Nanobody design against a bacterial DUF302 domain-containing protein

Target, DUF302 domain-containing protein: MSYFIRLSTNFKFDDAIDRMTKALQTEGFGILTDIDVKATLKEKLDVDFKKYRILGACNPSFAYKAFQVEDQIGIMMPCNVTVIEQDNGHVDISIMDPTAAFNVIENEELQPFAVELKNRLERCLTYLEEE

Starting nanobody, numbered sequentially along the chain: QVQLQESGGGLVQPGGSLRLSCSASGSDKPFNIMGWYRQALGKQRELVANISKSGRAYYIDSVKGRFTISRDNAKNMVYLQMNSLKPEDTAVYFCNAIPGLVSSGDDDNDYWGQGTQVTVSS

Folding the sequences together gives this model.
């Protein structure tokens, strides 16, 4: 089962984050969480890790509707986006696949929301592919 | 099946020029990133240049100003114009293509050609 959709880019790491943040905003997502994995691992374990960012993207209108049909959906939200600088120099931007994630819940009322969230997140990646 | 085929390699004197071409088949859409890597004898494969679908190019410092990457999205072709060649540019050059959006479960998202030898020698 596929759980992410990825775009490999030749953007610089910080540029990729800025571009994806702007693309998310155009589709109605704000960033609620921002985890710098490299910095966190250096601080907590004193290890050197690759540049790795986790962004929690939220569309409030979709979140509200999802809460109305599934109380525990917050376990699966916000939608995480990862930005990773790989060893080959590419910067990968990946979204969670909401249709795969929500399928575990077995609530048919969530499927239209999962599909629309996926479409919006995929469009963000498509915008960046065209840049 | 995606297939990449390089051409244009050969033997050239220092200061000379070569133009590499790569034809990609088996995809209905342009690849997101196309590029060239090279591997000299006994060394690891290294990026030389890549270019996005929109034409945004990146070059490693050692080739800037001497090499020009370009692509033709309609023909699924990528090109590397190599000018002012130096013996240090001697390597097998590989075409690389990265598709657009990919799902999890694919361990290898890159497509590679078989390589073409470039030799810069007196």
């Amino acid at each position: 089962m596929s759980y992410f959709i990825r775009l490999s880019t030749n953007f610089k790491f910080d540029d990729a984050i800025d571009r994806m943040t702007k693309a998310l905003q155009t589709e109605g997502f704000g960033i609620l969480t921002d985890i710098d994995v490299k910095a966190t691992l250096k601080e907590k374990l004193d290890v050197d890790f690759k540049k790795y960012r986790i962004l929690g993207a939220c569309n409030p209108s979709f979140a509200y509707k999802a809460f109305q049909v599934e109380d525990q959906i917050g376990i699966m939200m916000p939608c995480n986006v990862t930005v990773i600088e790989q060893d080959n120099g590419h910067v990968d931007i990946s979204i969670m696949d909401p249709t795969a994630a929500f399928n575990v819940i077995e609530n048919e009322e969530l499927q239209p929301f999962a599909v629309e969230l996926k479409n919006r997140l995929e469009r963000c990646l498509t915008y960046l592919e065209e840049e | 099946q995606v297939q990449l085929q390089e051409s244009g390699g050969g033997l050239v004197q220092p200061g000379g020029s070569l133009r590499l071409s790569c034809s990609a088949s088996g995809s209905d859409k342009p690849f997101n990133i196309m590029g060239w890597y090279r591997q000299a004898l006994g060394k690891q494969r290294e990026l030389v240049a890549n270019i996005s679908k929109s034409g945004r190019a990146y070059y490693i410092d050692s080739v800037k100003g001497r090499f020009t990457i370009s692509r033709d999205n309609a023909k699924n072709m990528v090109y590397l114009q190599m000018n002012s060649l130096k013996p240090e540019d001697t390597a097998v050059y590989f075409c690389n293509a990265i598709p657009g959006l990919v799902s999890s479960g694919d361990d290898d998202n890159d497509y590679w050609g078989q390589g073409t030898q470039v030799t810069v020698s007196s």

All structures and binding outcomes here come from computed predictions of the complex, not from measurements.

1. Binder G100, in CDR3, only grazes target R6 and E129. Is G100->W predicted to improve binding? Prediction: No, it makes binding far worse. No reliable complex emerges, perhaps because the loop needs glycine's small size or flexibility. The starting design remains the running best.

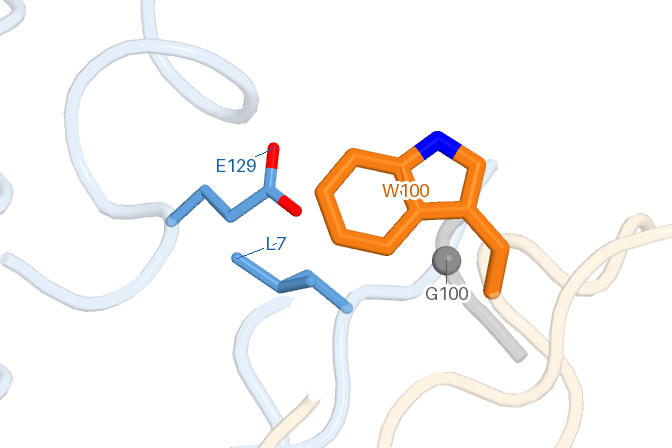
G100->W beside target L7 and E129, with the old side chain gray, the new one orange and target residues blue. Here and below, any dashes link polar atoms that lie close in one sampled model; the text goes by what most predictions agree on, which may be fewer bonds.

2. In CDR3, binder L101 rests against target I5, L7 and L125, while binder S103 brushes target S2, F4 and I5. Is the expected effect of L101->V + S103->Y on affinity enhancing, neutral or detrimental? Prediction: Enhancing, and both mutations carry forward. V101 keeps only L125, but Y103 lies against I5 and hydrogen-bonds to target E122. Binder S104 adds a hydrogen bond to the target F4 backbone. Tyrosine's reach may help, though this candidate cannot separate the two mutations.

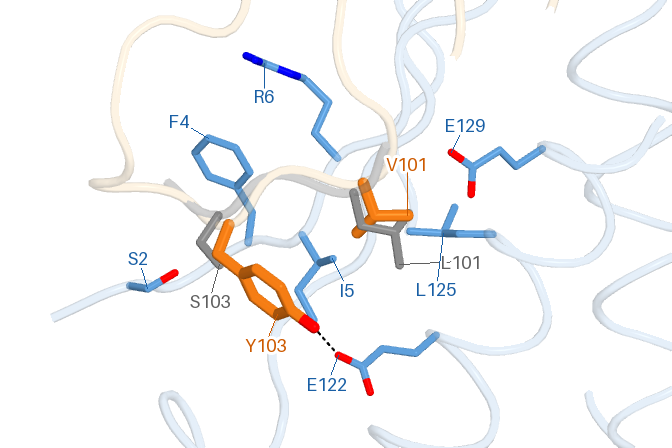
L101->V + S103->Y with target residues including I5, E122 and L125.

3. Binder R56, in CDR2, contacts target N10 and F11, hydrogen-bonds to N10 and the target E131 backbone, and lies near the like-charged target R19. Is R56->A expected to bind more strongly than the running best? Prediction: No, binding weakens sharply. The nanobody has no convincing placement, probably because alanine is too short to span those contacts.

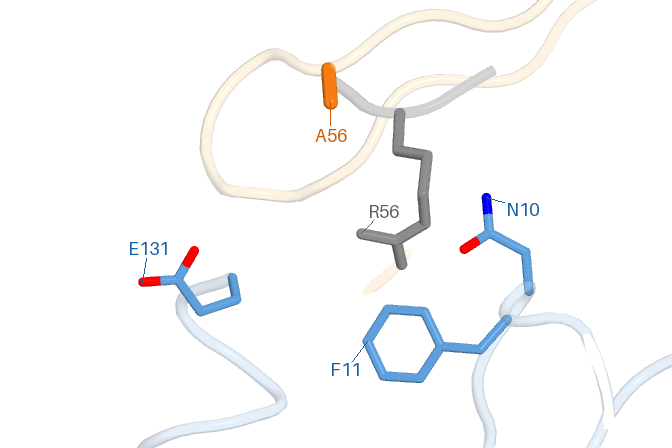
R56->A with target N10, F11 and E131.

4. Binder S52, in CDR2, skims target N10, and binder Y103 engages target I5 and E122. What binding outcome is expected of S52->A + Y103->R? Prediction: Likely comparable to the running best, which stays unchanged. A52 still skims N10. R103 keeps I5 and forms a salt bridge with E122, but approaches the positive target K118, and binder S104 loses a hydrogen bond to target F4. Gains and losses may cancel.

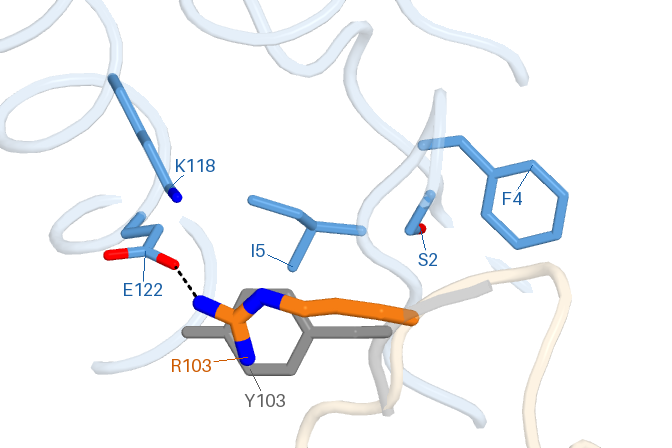
Y103->R with target residues including I5, K118 and E122.

5. Binder V101 sits against target L125. Does V101->Y represent an improvement in modelled binding? Prediction: No, a large regression. No dependable complex is found. Since leucine and valine both fit, the aromatic ring is probably too bulky here.

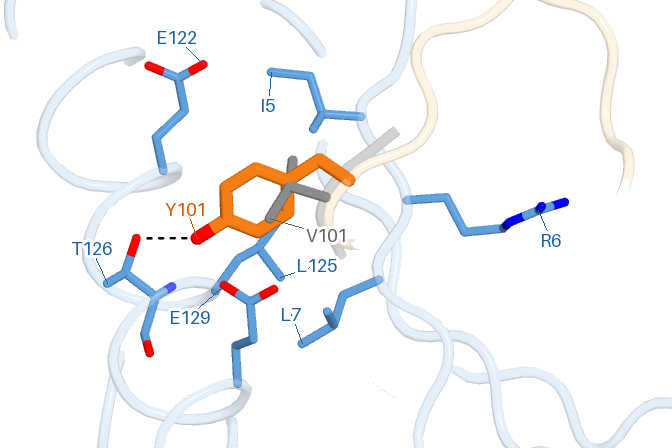
V101->Y amid target residues including I5, L7 and L125.

6. Binder R56 spans target N10, F11 and E131. Is the R56->Y candidate predicted to be a stronger binder than the running best, or a weaker one? Prediction: A much weaker one. As with alanine, the binding mode is unresolved, suggesting that bulk cannot replace arginine's flexible reach and hydrogen-bond donors.

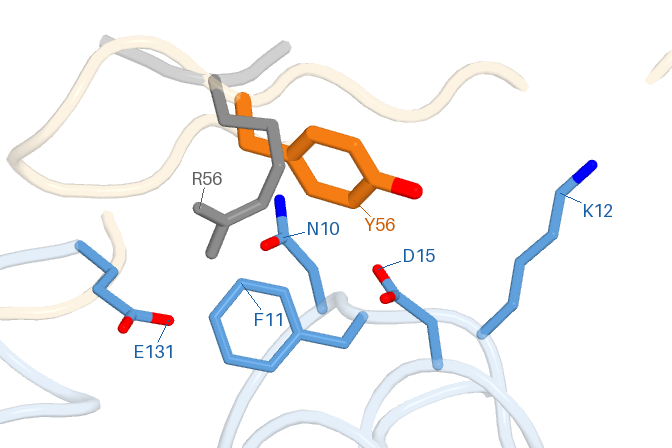
R56->Y near target residues including N10, F11 and E131.

7. Binder S52 makes only glancing contact with target N10. Is S52->A alone predicted to improve binding? Prediction: No, it makes binding worse. A52 meets N10 just as lightly, but binder S54 no longer rests on target E131. The serine hydroxyl may help shape CDR2, and Y103->R may have offset its loss in candidate 4.

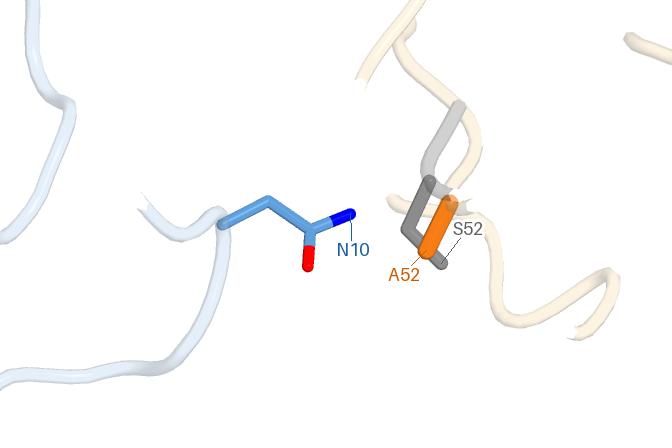
S52->A beside target N10.

8. Binder S104, in CDR3, nestles against target S2 and F4 and hydrogen-bonds to S2 and the backbone of target Y3 and F4. Is the expected effect of S104->Y enhancing, neutral or detrimental? Prediction: Detrimental. Y104 keeps its main-chain bonds and lies along S2 to F4, and binder Y103 gains contact with S2. However, the serine's side-chain hydrogen bonds disappear, and extra packing apparently cannot replace them.

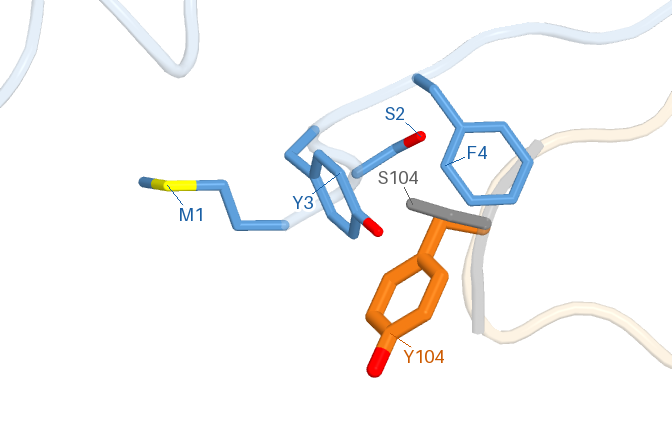
S104->Y with target M1, S2, Y3 and F4.

9. Binder V101 makes a nonpolar contact with target L125. Does V101->N bring about stronger computed binding than the running best? Prediction: No, binding weakens greatly. No credible arrangement results. Asparagine is close to valine in size, so its polarity is the likelier problem on this hydrophobic patch.

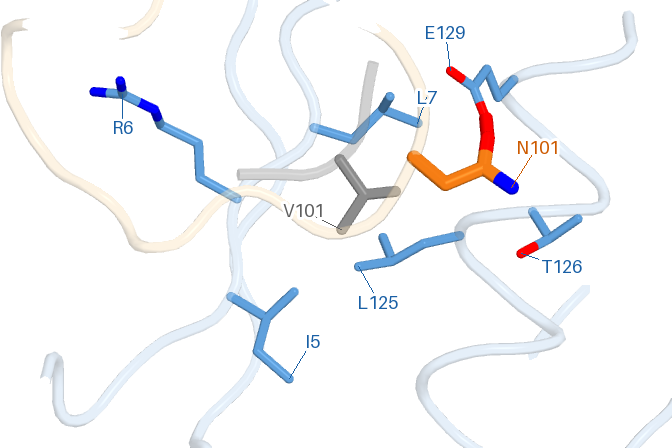
V101->N with target residues including I5, L7 and L125.

10. Binder I33, in CDR1, leans on target T9 and N10. What binding outcome is expected of I33->T? Prediction: Likely much impaired relative to the running best. The complex becomes too uncertain to interpret. The smaller, more polar threonine may support this target segment poorly.

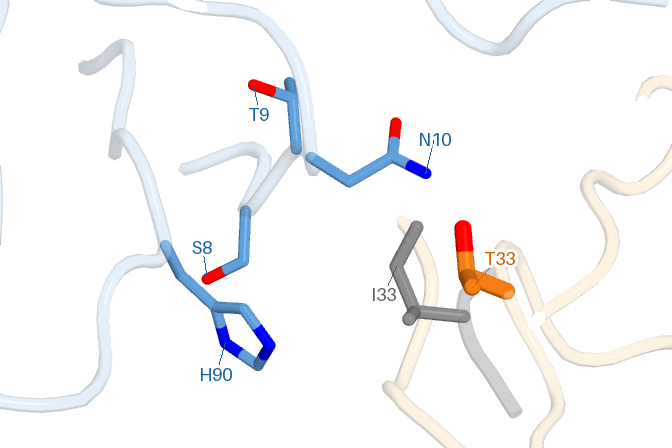
I33->T with target S8, T9, N10 and H90.

11. Binder K53, in CDR2, lies against target E129 and forms salt bridges with it and target E130. Binder V102, in CDR3, shares a backbone hydrogen bond with target R6. Does K53->R + V102->Y represent an improvement in predicted binding? Prediction: No, a regression. R53 retains only the E129 salt bridge. Y102 keeps the backbone bond, rests against R6 and hydrogen-bonds to target S8. The losses at position 53 may outweigh these gains, though the pair alone cannot establish that.

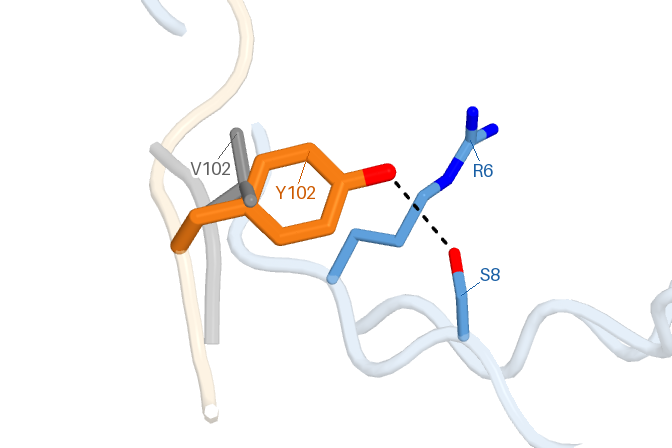
V102->Y with target R6 and S8.

12. Binder I51, in CDR2, hardly reaches target N10, while binder R56 engages target N10, F11 and E131. Is I51->K + R56->T expected to give a stronger binder or a weaker one? Prediction: A weaker one. K51 remains peripheral and T56 keeps only its backbone bond to N10, although binder Y37 gains a hydrogen bond to the target N88 backbone. Losing arginine's contacts is a plausible cause, but the contacts do not explain why this pair fares better than A56 or Y56.

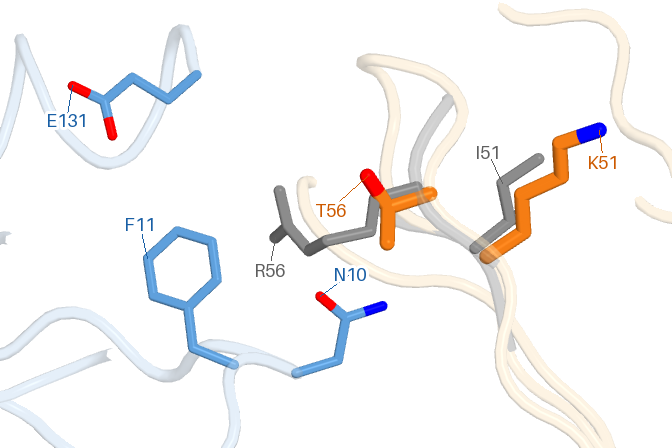
I51->K + R56->T with target N10, F11 and E131.

13. In CDR3, binder I98 touches target H90, and binder V102 pairs with the target R6 backbone. Is I98->L + V102->D predicted to improve binding? Prediction: No, it makes binding far worse. No trustworthy complex forms. Altered branching at 98 or a charge on the paired strand at 102 could be responsible.

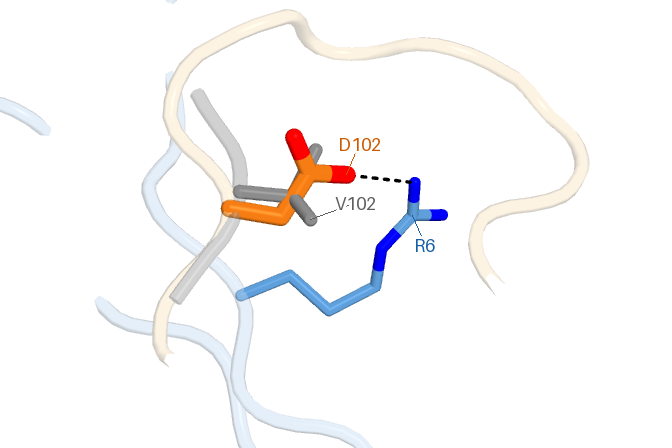
V102->D beside target R6.

14. Binder Y103 covers target I5 and hydrogen-bonds to target E122. Is the expected effect of Y103->V enhancing, neutral or detrimental? Prediction: Detrimental. V103 only brushes target F4 and E122. Binder V101 gains contact with target L7, but binder S104 loses its hydrogen bonds to target S2 and Y3. Position 103 seems to benefit from a long side chain with a polar tip, which tyrosine and arginine both offer.

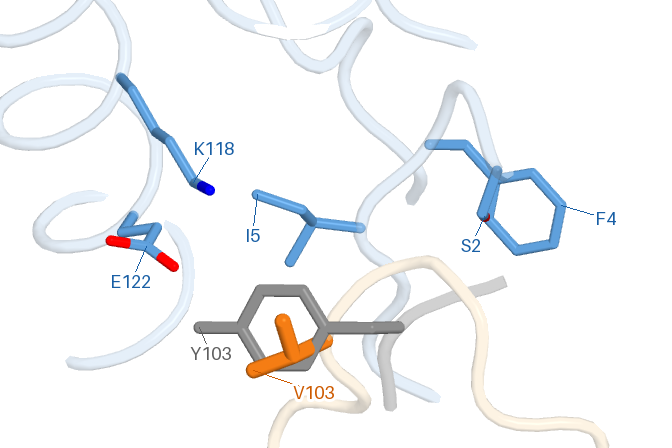
Y103->V with target residues including F4, I5 and E122.

15. Binder Y58, in CDR2, has no consistent contact with the target. Does Y58->N bring about stronger modelled binding than the running best? Prediction: Yes, stronger binding results, and the mutation carries forward. N58 hydrogen-bonds to the target N10 backbone, and binder N50 now also packs against N10. The compact amide probably reaches a backbone group that tyrosine cannot line up with.

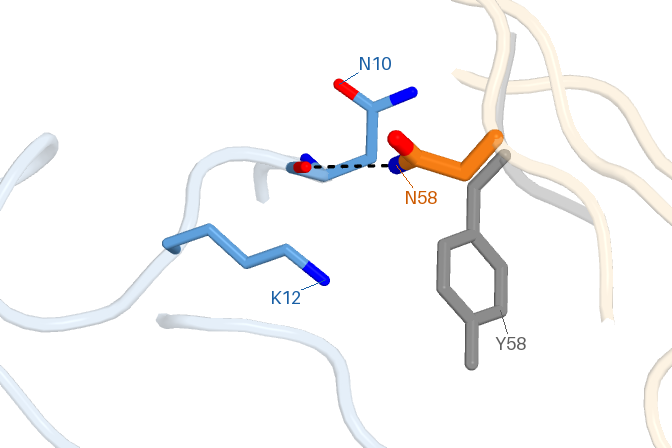
Y58->N with target N10 and K12.

16. In CDR2, binder N50 touches and hydrogen-bonds to target N10, and binder S54 hydrogen-bonds to the target E131 backbone. What binding outcome is expected of N50->Y + S54->L? Prediction: Likely severely impaired relative to the running best. The nanobody cannot be placed with confidence. Both mutations replace small polar groups with larger ones, so either could cause crowding or break a hydrogen bond.

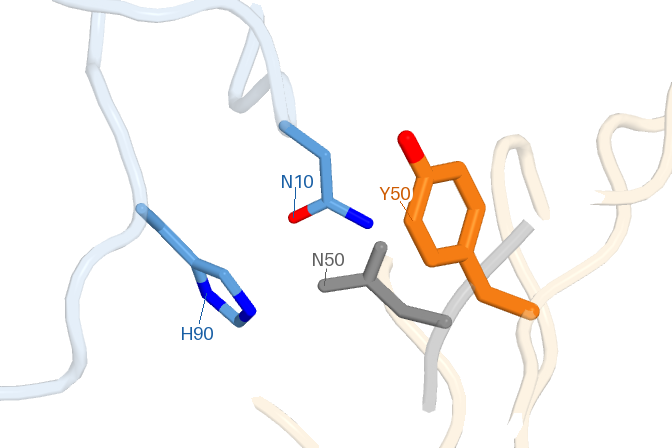
N50->Y with target N10 and H90.

17. Binder V102 meets target R6 backbone to backbone. Does V102->Y alone represent an improvement in predicted binding? Prediction: Yes, an improvement, and it is kept. Y102 preserves that bond and lies against target F4 and R6. Binder Y37 gains a hydrogen bond to the target N88 backbone, while binder V101 loses contact with target L125. The ring probably covers the target strand more fully. This points to K53->R as the liability in candidate 11, although that candidate also lacks N58.

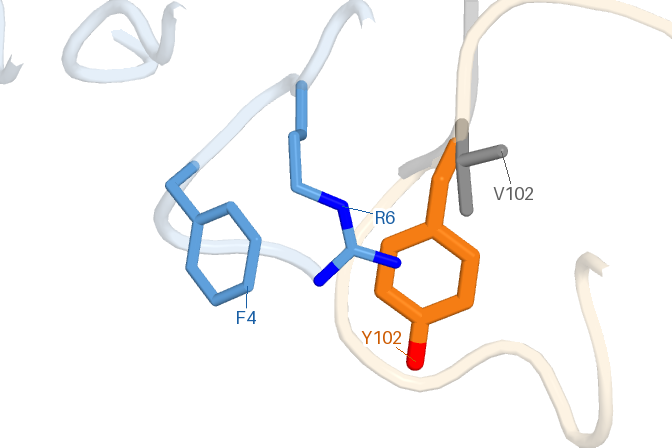
V102->Y with target F4 and R6.

The overall best design carries Y58->N + L101->V + V102->Y + S103->Y. Its interface is modelled with confidence, and its predicted binding is far better than that of the starting nanobody.

Final sequence: QVQLQESGGGLVQPGGSLRLSCSASGSDKPFNIMGWYRQALGKQRELVANISKSGRANYIDSVKGRFTISRDNAKNMVYLQMNSLKPEDTAVYFCNAIPGVYYSGDDDNDYWGQGTQVTVSS

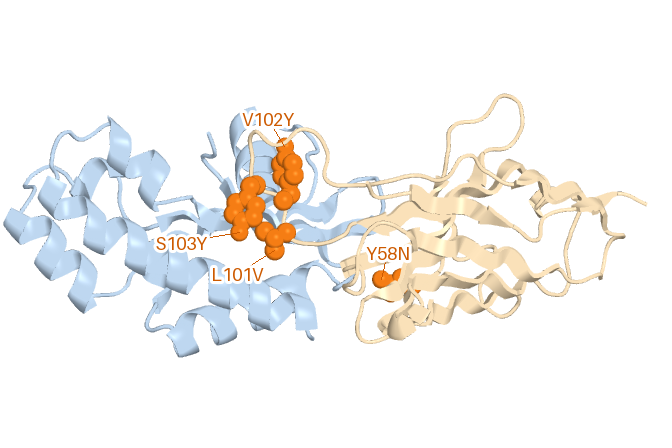
The final complex, with the target pale blue, the binder pale orange and side chains that differ from the start as orange spheres.

Against this target, the predictions favor a CDR3 that pairs with the N-terminal strand and covers its side chains. Binder position 102 suits an aromatic ring over target F4 and R6, position 103 a long, polar-tipped residue reaching target I5 and E122, and position 104 a small hydroxyl bonding to target S2 through F4. Glycine is favored at binder position 100 and a modest aliphatic residue at 101.

Around target T9 to F11, the predictions favor binder I33 for packing and N50, R56 and N58 for hydrogen bonds to target N10. Binder K53 and S54 meet the target's acidic C-terminus, with S52 possibly supporting their loop, and binder I98 rests on target H90, though K53, S54 and I98 are changed only in paired mutations. The predictions argue against bulky rings at binder positions 100, 101 and 104, polar replacements at 33 and 101, shortening 103, and giving up S52 or R56.